# Designing a nanobody against a DUF721 domain-containing protein

The target is a DUF721 domain-containing protein from a Bacteroidota bacterium.

Target sequence: MKKGNQKTLGDAIEEYLKAFRLDGKLAETRAISSWEKLMGPAISKHTKSIYIKNKTLYISFDSAVLRKELSFAKDKIKSMLNKEAGIEVITEVFLS

Starting nanobody, numbered sequentially along the chain: EVQLVESGGGLVQAGGSLRLSCVASGIDFERAIMAWYRQPPGNERDWVATILVSTTYYADSVKGRFTVSRDNAKNTLYLQMNSLEPEDTATYYCWDLDENIWGQGTLVTVSS

A model of the two together, with the target as the first chain:
């Protein structure tokens, strides 16, 4: 299959899918890492959890005031983190 | 287009005060989430403060000495720096969440 200088179509498809999945996971990691970098440690200290599942960003806070103020900026948070990720990893934001 | 321009940096003696300005254009300034960062010579950029609509957060190292405010009529974000220390020497940047952009920076040098 991988003997010599040529790959099968099946090999090429598998390599593409693996690279696509790895790139997506790395991009999600960049987005989450960017939260503390861009919002600052004081805001991220109030962040109880942050994760991405099915292109939804879930962020929970221990401050109702902070959650309320950020609820008006959901689209901006999405745009900022997708820009840091390099691809669209977030289509929705859920604050709790 | 969105631009951030910092000014007001300079040389100041330890214990002194300085006010930095960041003039913003092309954003909804009244509702903008904005921040100040600083980069000491030869070091990484450090967070200084973030201003939300009704709340401002400060780094522990500047709390009580630095104050962020905004003038919506002038689309200007201010950083009032009091009781300056040599460790406050850095290039200061403003940042805007909407476009995730930075200004060009203004240098503050605090002499002992």
């Amino acid at each position: 299959m991988k003997k010599g200088n040529q790959k099968t179509l099946g090999d090429a498809i598998e390599e593409y899918l693996k690279a696509f999945r790895l790139d997506g996971k790395l991009a999600e990691t960049r987005a989450i890492s960017s939260w503390e970098k861009l919002m600052g440690p004081a805001i991220s200290k109030h962040t109880k959890s942050i994760y991405i599942k099915n292109k939804t960003l879930y962020i929970s806070f221990d401050s109702a005031v902070l959650r309320k103020e950020l609820s008006f900026a959901k689209d901006k948070i999405k745009s900022m983190l997708n820009k840091e990720a390099g691809i669209e990893v977030i289509t929705e934001v859920f604050l709790s | 287009e969105v631009q951030l321009v910092e000014s007001g940096g300079g040389l100041v003696q330890a214990g002194g005060s300085l006010r930095l300005s960041c003039v913003a254009s092309g954003i909804d300034f009244e509702r903008a989430i904005m921040a100040w960062y600083r980069q000491p010579p030869g070091n990484e950029r450090d967070w200084v403060a973030t201003i939300l609509v009704s709340t401002t957060y400060y780094a522990d190292s500047v709390k009580g000495r630095f104050t962020v405010s905004r003038d919506n009529a002038k689309n200007t974000l201010y950083l009032q720096m009091n009781s300056l220390e040599p460790e406050d020497t850095a290039t200061y940047y403003c940042w805007d969440l909407d476009e995730n952009i930075w200004g060009q920076g203004t240098l503050v040098t605090v002499s002992s």

All structures and binding effects here are computed, and none is measured.

## CDR2 and the base of CDR3

Problem: In the binder's CDR2, T50 rests on target I43, and Y57 lies against target A42, I43 and L66. Is T50→S with Y57→D predicted to be positive, negative or null for affinity?

Solution: Strongly negative, most likely. The variant has no reliable pose. Both changes remove nonpolar surface, and aspartate brings charge to a hydrophobic patch, so either could be responsible.

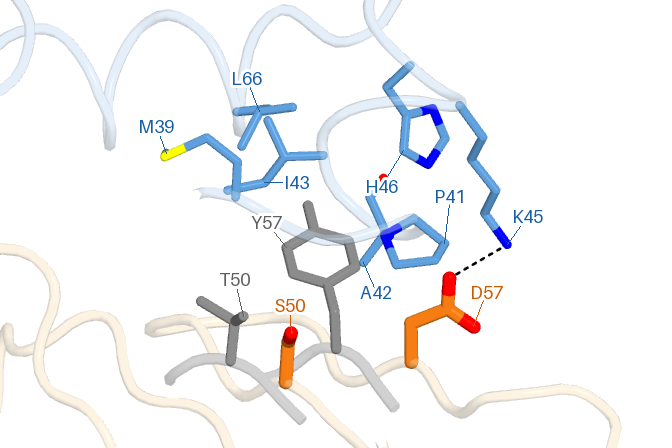
Y57→D and T50→S near target A42, I43 and L66, with old side chains gray, new ones orange and target residues blue. Each close-up shows one of several predicted models, with close polar atoms joined by dashes; the text counts only contacts that most of the models share.

Problem: Binder L52 touches target E69, while W95 in CDR3 covers target L38 and M80. Is the variant with L52→Y and W95→V a stronger binder?

Solution: No, it is predicted to be far weaker, with no dependable placement on the target. Tyrosine may crowd the surface, or valine may leave a gap where the large ring sat.

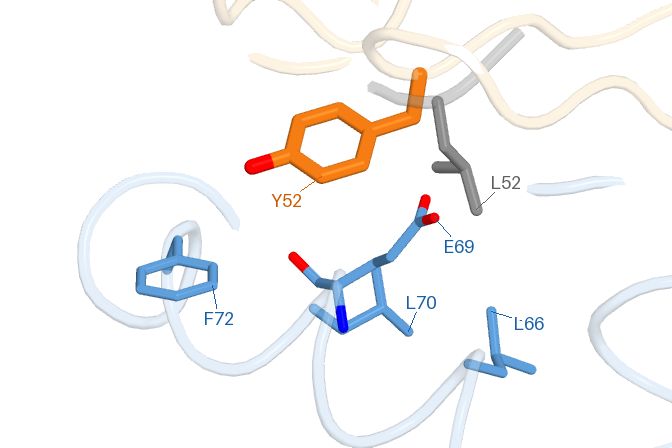
L52→Y laid onto the earlier pose, beside target L66, E69 and L70.

Problem: Binder S54 hydrogen-bonds to target E69 through backbone and side chain, and W95 meets target L38 and M80. What is your verdict on S54→N with W95→F: help, hindrance or neither?

Solution: A predicted hindrance. N54 keeps the bonds and also leans on E69, but F95 reaches only L38. Binder L97 trades target K76 for L38, and binder N100 leaves M80. Poorer coverage of M80 is a plausible cause.

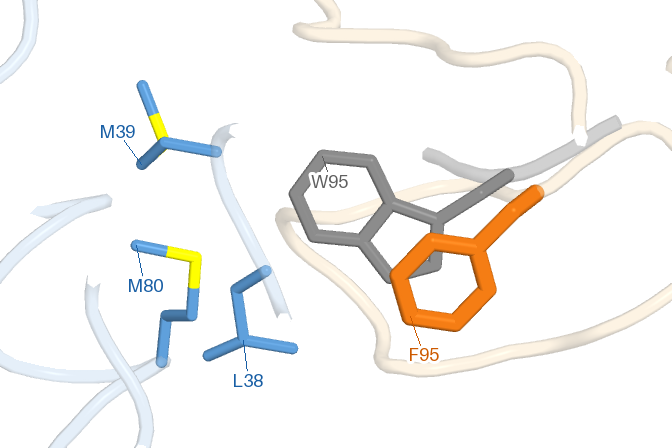
W95→F with target L38, M39 and M80.

Problem: R31 in the binder's CDR1 has no steady contact, and D98 in CDR3 rests against target K76. How would you rate R31→W with D98→R for affinity?

Solution: Negative, by prediction. W31 only grazes target E69, while R98 forms a salt bridge with it and touches target F72. However, binder T55 loses a hydrogen bond to E69, W95 leaves target M80, and L97 leaves K76. The new charge pair may come at the expense of the existing fit.

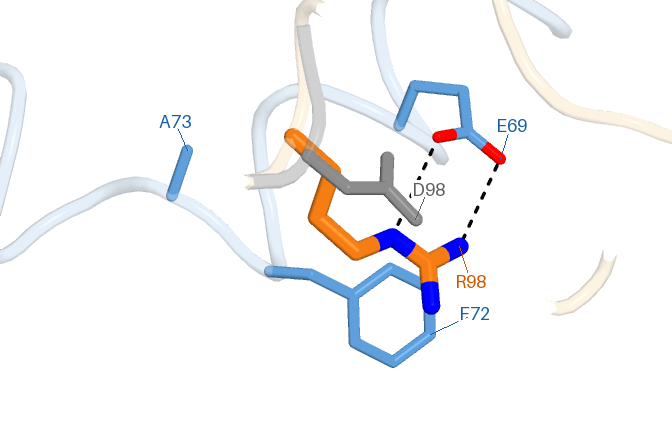
D98→R near target E69, F72 and A73, with the old binder laid onto the new pose.

Problem: Binder L52 sits against target E69, and Y57 against target A42, I43 and L66. Do L52→R and Y57→W together make a stronger binder?

Solution: No, computed binding is much weaker, and no convincing pose emerges. Arginine could in principle pair with E69, but both replacements are larger and may not fit. The starting nanobody remains the working design.

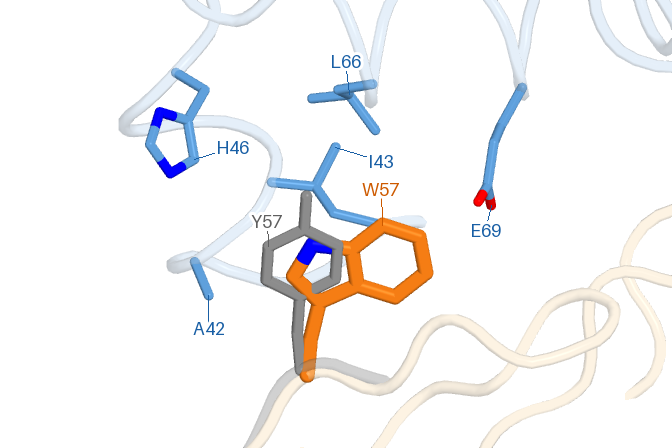
Y57→W laid onto the earlier pose, near target A42, I43, H46 and L66.

## CDR3 and neighbouring loop positions

Problem: Binder D98 touches target K76, while N100 lies on target M80 and hydrogen-bonds to target E84. Would D98→Q with N100→S help binding, hinder it or do neither?

Solution: The pair is predicted to help, and both changes enter the working design. Q98 still touches K76 and S100 keeps the E84 bond, though it gives up M80 and binder L97 leaves target M39. These contacts do not explain the gain.

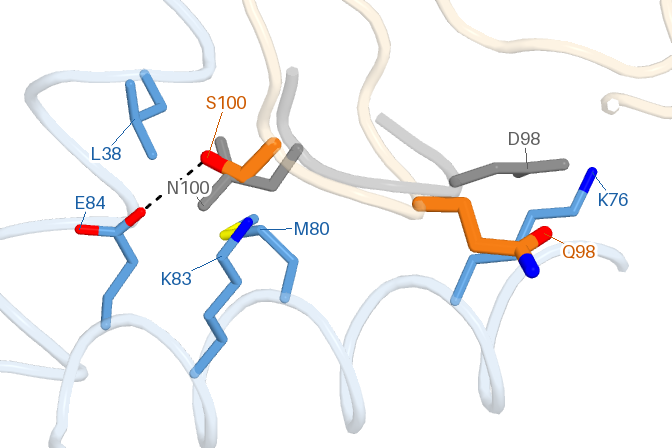
N100→S and D98→Q with target K76, M80, K83 and E84.

Problem: I33 in the binder's CDR1 lightly brushes target M39, L70 and A73. Does I33→L rate as positive, negative or null?

Solution: Negative for predicted affinity. L33 brushes only L70. Binder Y57 gains target H46 and L97 regains M39, but binder Y37 loses its bond to target L38's backbone, and W47 and T50 lose target G40 and I43, respectively. Isoleucine's branching may help position the surrounding interface.

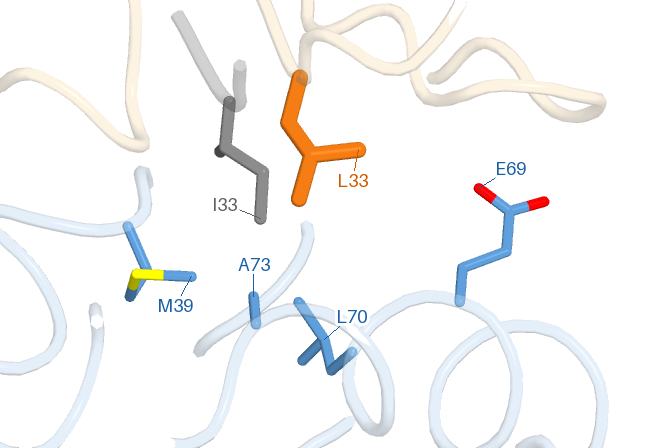
I33→L near target M39, L70 and A73.

Problem: Binder L97 rests on target K76 and M80. Is the L97→M variant a stronger binder?

Solution: Yes, it is modelled as stronger and becomes the working design. M97 keeps those contacts and reaches target M39 and I77, while the backbone of binder Q98 gains a hydrogen bond to target S79. The longer, flexible side chain probably fills this hydrophobic space better.

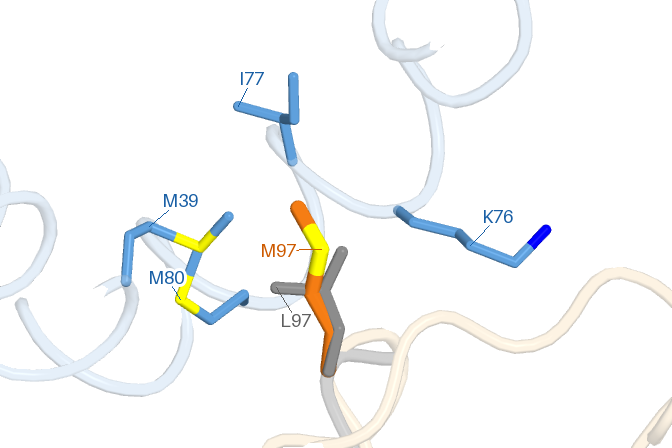
L97→M among target M39, K76, I77 and M80.

Problem: Binder Q98 touches target K76 and bonds through its backbone to target S79. Binder S100 now touches target M80 and hydrogen-bonds to K83 and E84. What is the verdict on reverting with Q98→D and S100→N?

Solution: A hindrance to predicted binding. D98 stays on K76, and N100 touches M80 and K83 and keeps the E84 bond. The binder's backbone bonds to S79 and K83 disappear, suggesting that the loop sits less snugly.

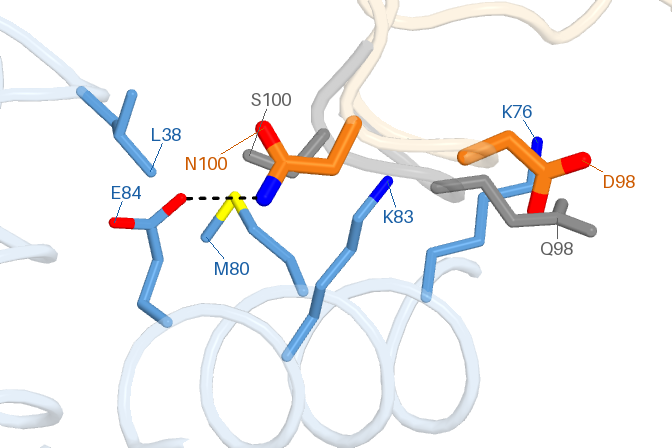
S100→N and Q98→D with target K76, M80, K83 and E84.

Problem: Binder L52 touches target E69, and S100 engages target M80, K83 and E84. How do L52→F and S100→F rate together?

Solution: Very negative for computed affinity. F52 meets target I43 and L70 instead, and F100 lies on target L38, M80 and K83 without serine's hydrogen bonds. Binder Y37 and W102 no longer rest on L38, and Q98 loses its bond to target S79. The rings may displace better contacts than they supply.

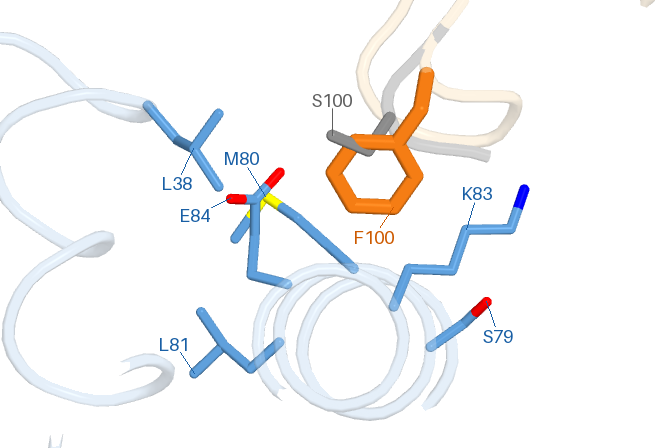
S100→F near target L38, M80, K83 and E84.

## CDR2 and the loops on either side

Problem: Binder R31 now grazes target K76, and T50 rests on target I43. Does R31→D with T50→M give a stronger binder?

Solution: Yes, by prediction, and the working design takes both. D31 still only grazes K76, while M50 spans target M39 and I43. Binder W47 gains contact and a backbone bond with M39, and L52 reaches target L70, although Y37 loses its bond to target K37 and M97 leaves target I77. Better hydrophobic filling may explain the gain, as may removing a positive charge near K76.

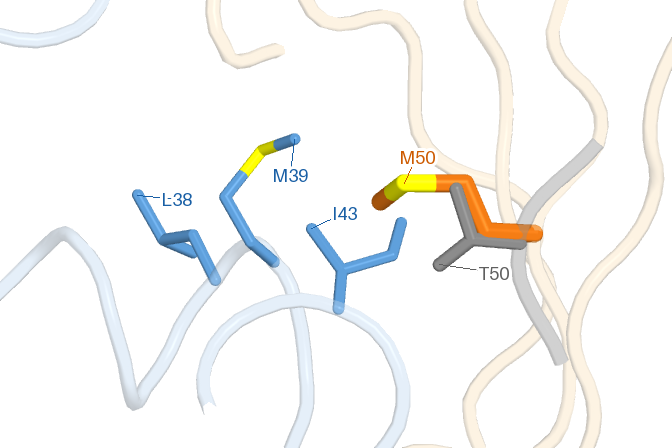
T50→M with target L38, M39 and I43.

Problem: Binder L52 now lies on target E69 and L70, and S100 still meets target M80, K83 and E84. Are L52→G and S100→N a help, a hindrance or neither?

Solution: A severe hindrance, as modelled, leaving no trustworthy pose. Asparagine at 100 allowed a pose in earlier designs, so suspicion falls on glycine, which removes leucine's packing and may loosen CDR2.

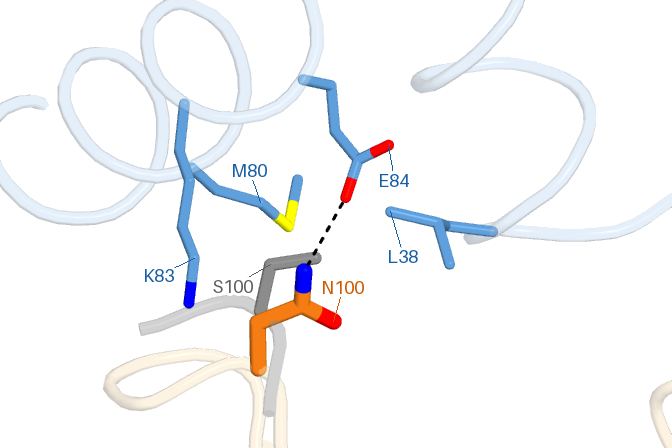
S100→N beside target M80, K83 and E84.

Problem: Binder V53 bonds through its backbone to target E69, which T55 also touches and hydrogen-bonds to. Are V53→T and T55→L together positive, negative or null?

Solution: Null for predicted affinity, so neither is kept. T53 retains the backbone bond, and L55 swaps its hydrogen bond for contact with target V65 while staying on E69. Binder E99 gains a salt bridge to target K83, but S100 loses its bond there and W47 loses its bond to target M39. Gains and losses may cancel.

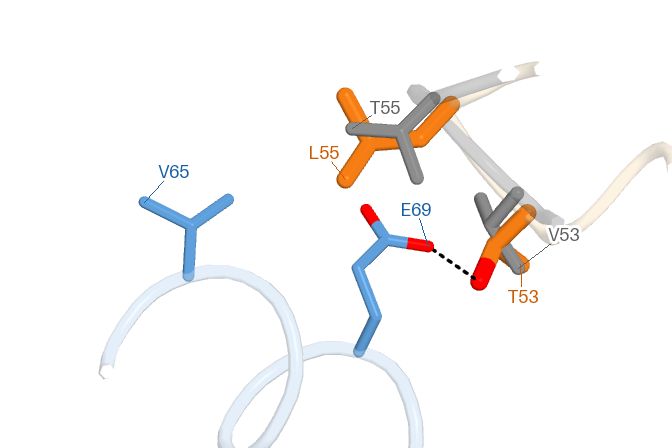
T55→L and V53→T with target V65 and E69.

Problem: Binder Q98 rests on target K76, with its backbone bonded to target S79. Does Q98→D alone make a stronger binder?

Solution: No, it is predicted to be weaker. D98 forms a salt bridge with K76, but the S79 bond goes and binder W102 leaves target L38. An exposed charge pair may be worth less than the loop placement glutamine allows.

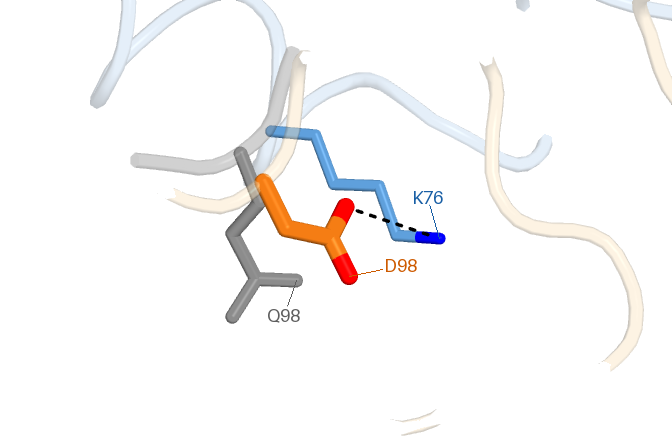
Q98→D beside target K76.

Problem: Binder V53 offers a backbone bond to target E69, and Y57 covers target A42, I43 and L66. Could you give a verdict on V53→T with Y57→L?

Solution: Neither help nor hindrance, by prediction, and the working design stands. T53 keeps the bond, and L57 holds A42 and I43 but misses L66. Other contacts shuffle: binder M50 and L52 leave target I43 and L70, for example, while I33 and E99 gain target K76 and K83. Leucine seems to cover enough of the patch.

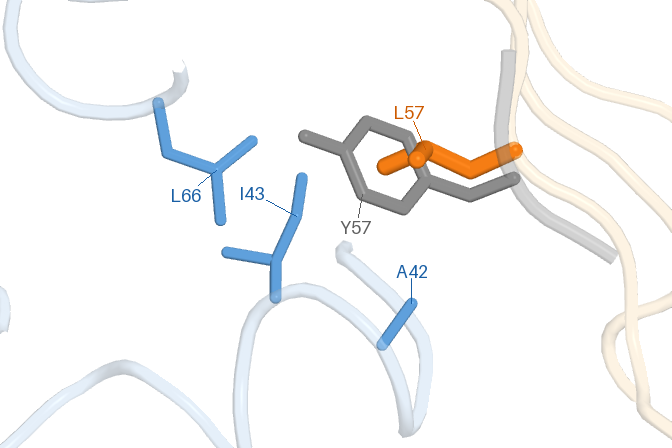
Y57→L with target A42, I43 and L66.

Problem: Binder D31 skims target K76, and S54 bonds to target E69 through backbone and side chain. How would you rate D31→S with S54→L?

Solution: Most likely null for modelled affinity, and neither is adopted. S31 skims K76 too, while L54 keeps the backbone bond and lies against E69. Neither the charge at 31 nor the hydroxyl at 54 appears essential.

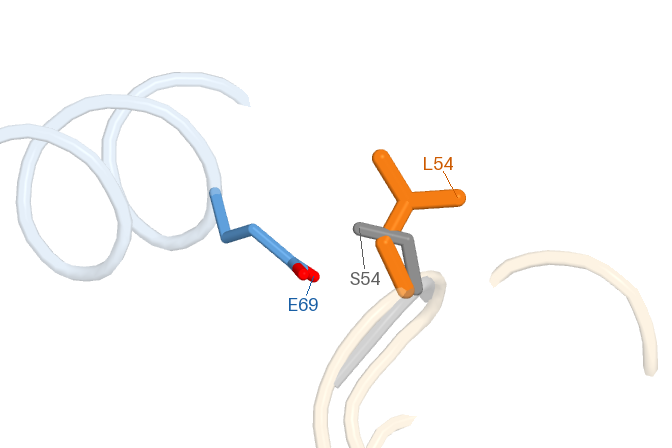
S54→L beside target E69.

Problem: Binder Y57 lies across target A42, I43 and L66. Is Y57→L on its own a stronger binder?

Solution: No, it is expected to bind about as well, so tyrosine stays. L57 again misses L66. Binder W47 leaves target M39 and M50 leaves I43, while E99 gains a salt bridge with target K83. An aromatic ring seems optional here.

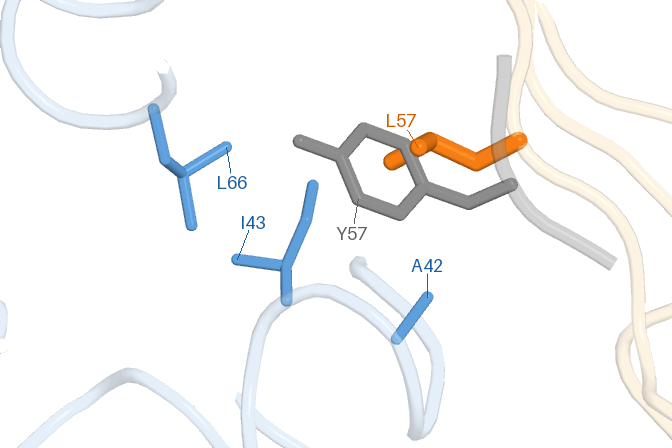
Y57→L near target A42, I43 and L66.

## The whole interface

The best design carries R31→D, T50→M, L97→M, D98→Q and N100→S. It has a confidently modelled interface and is predicted to bind far better than the start.

Final sequence: EVQLVESGGGLVQAGGSLRLSCVASGIDFEDAIMAWYRQPPGNERDWVAMILVSTTYYADSVKGRFTVSRDNAKNTLYLQMNSLEPEDTATYYCWDMQESIWGQGTLVTVSS

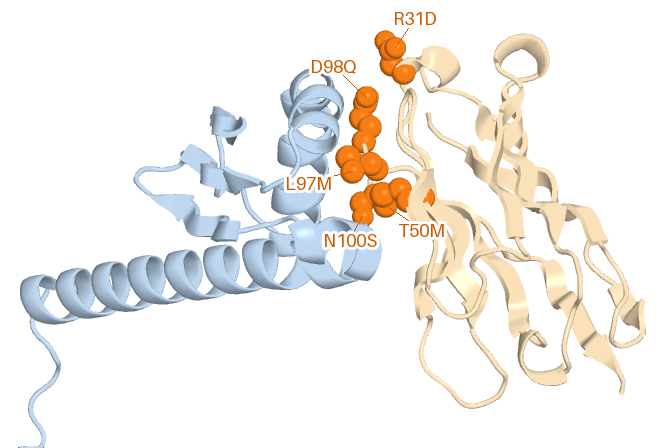
The final complex, with the target pale blue, the binder pale orange and the side chains that differ from the start as orange spheres.

The predictions favor hydrophobic coverage of target L38, M39, I43 and M80. Binder Y37, W47 and W102 contribute from the framework, alongside tryptophan at 95 and methionines at 50 and 97. Of those methionines, only M97 shows its benefit in isolation. Binder 57 accepts tyrosine or leucine against target A42 and I43, and isoleucine is preferred to leucine at 33.

Around that core, the predictions favor hydrogen bonds from the binder's backbone. Binder 53 and 54 hold target E69 this way, and the side chains at 53 to 55 tolerate some variation. In CDR3, neutral Q98 and small, polar S100 accompany bonds to target S79, K83 and E84.

The predictions argue against shrinking W95, putting a ring at 100, placing aspartate or tryptophan at 57, or replacing L52, although all these changes are tried only in pairs. They also discourage adding charge at 98 just to make a salt bridge, since both such variants lose other contacts and are predicted to bind more weakly.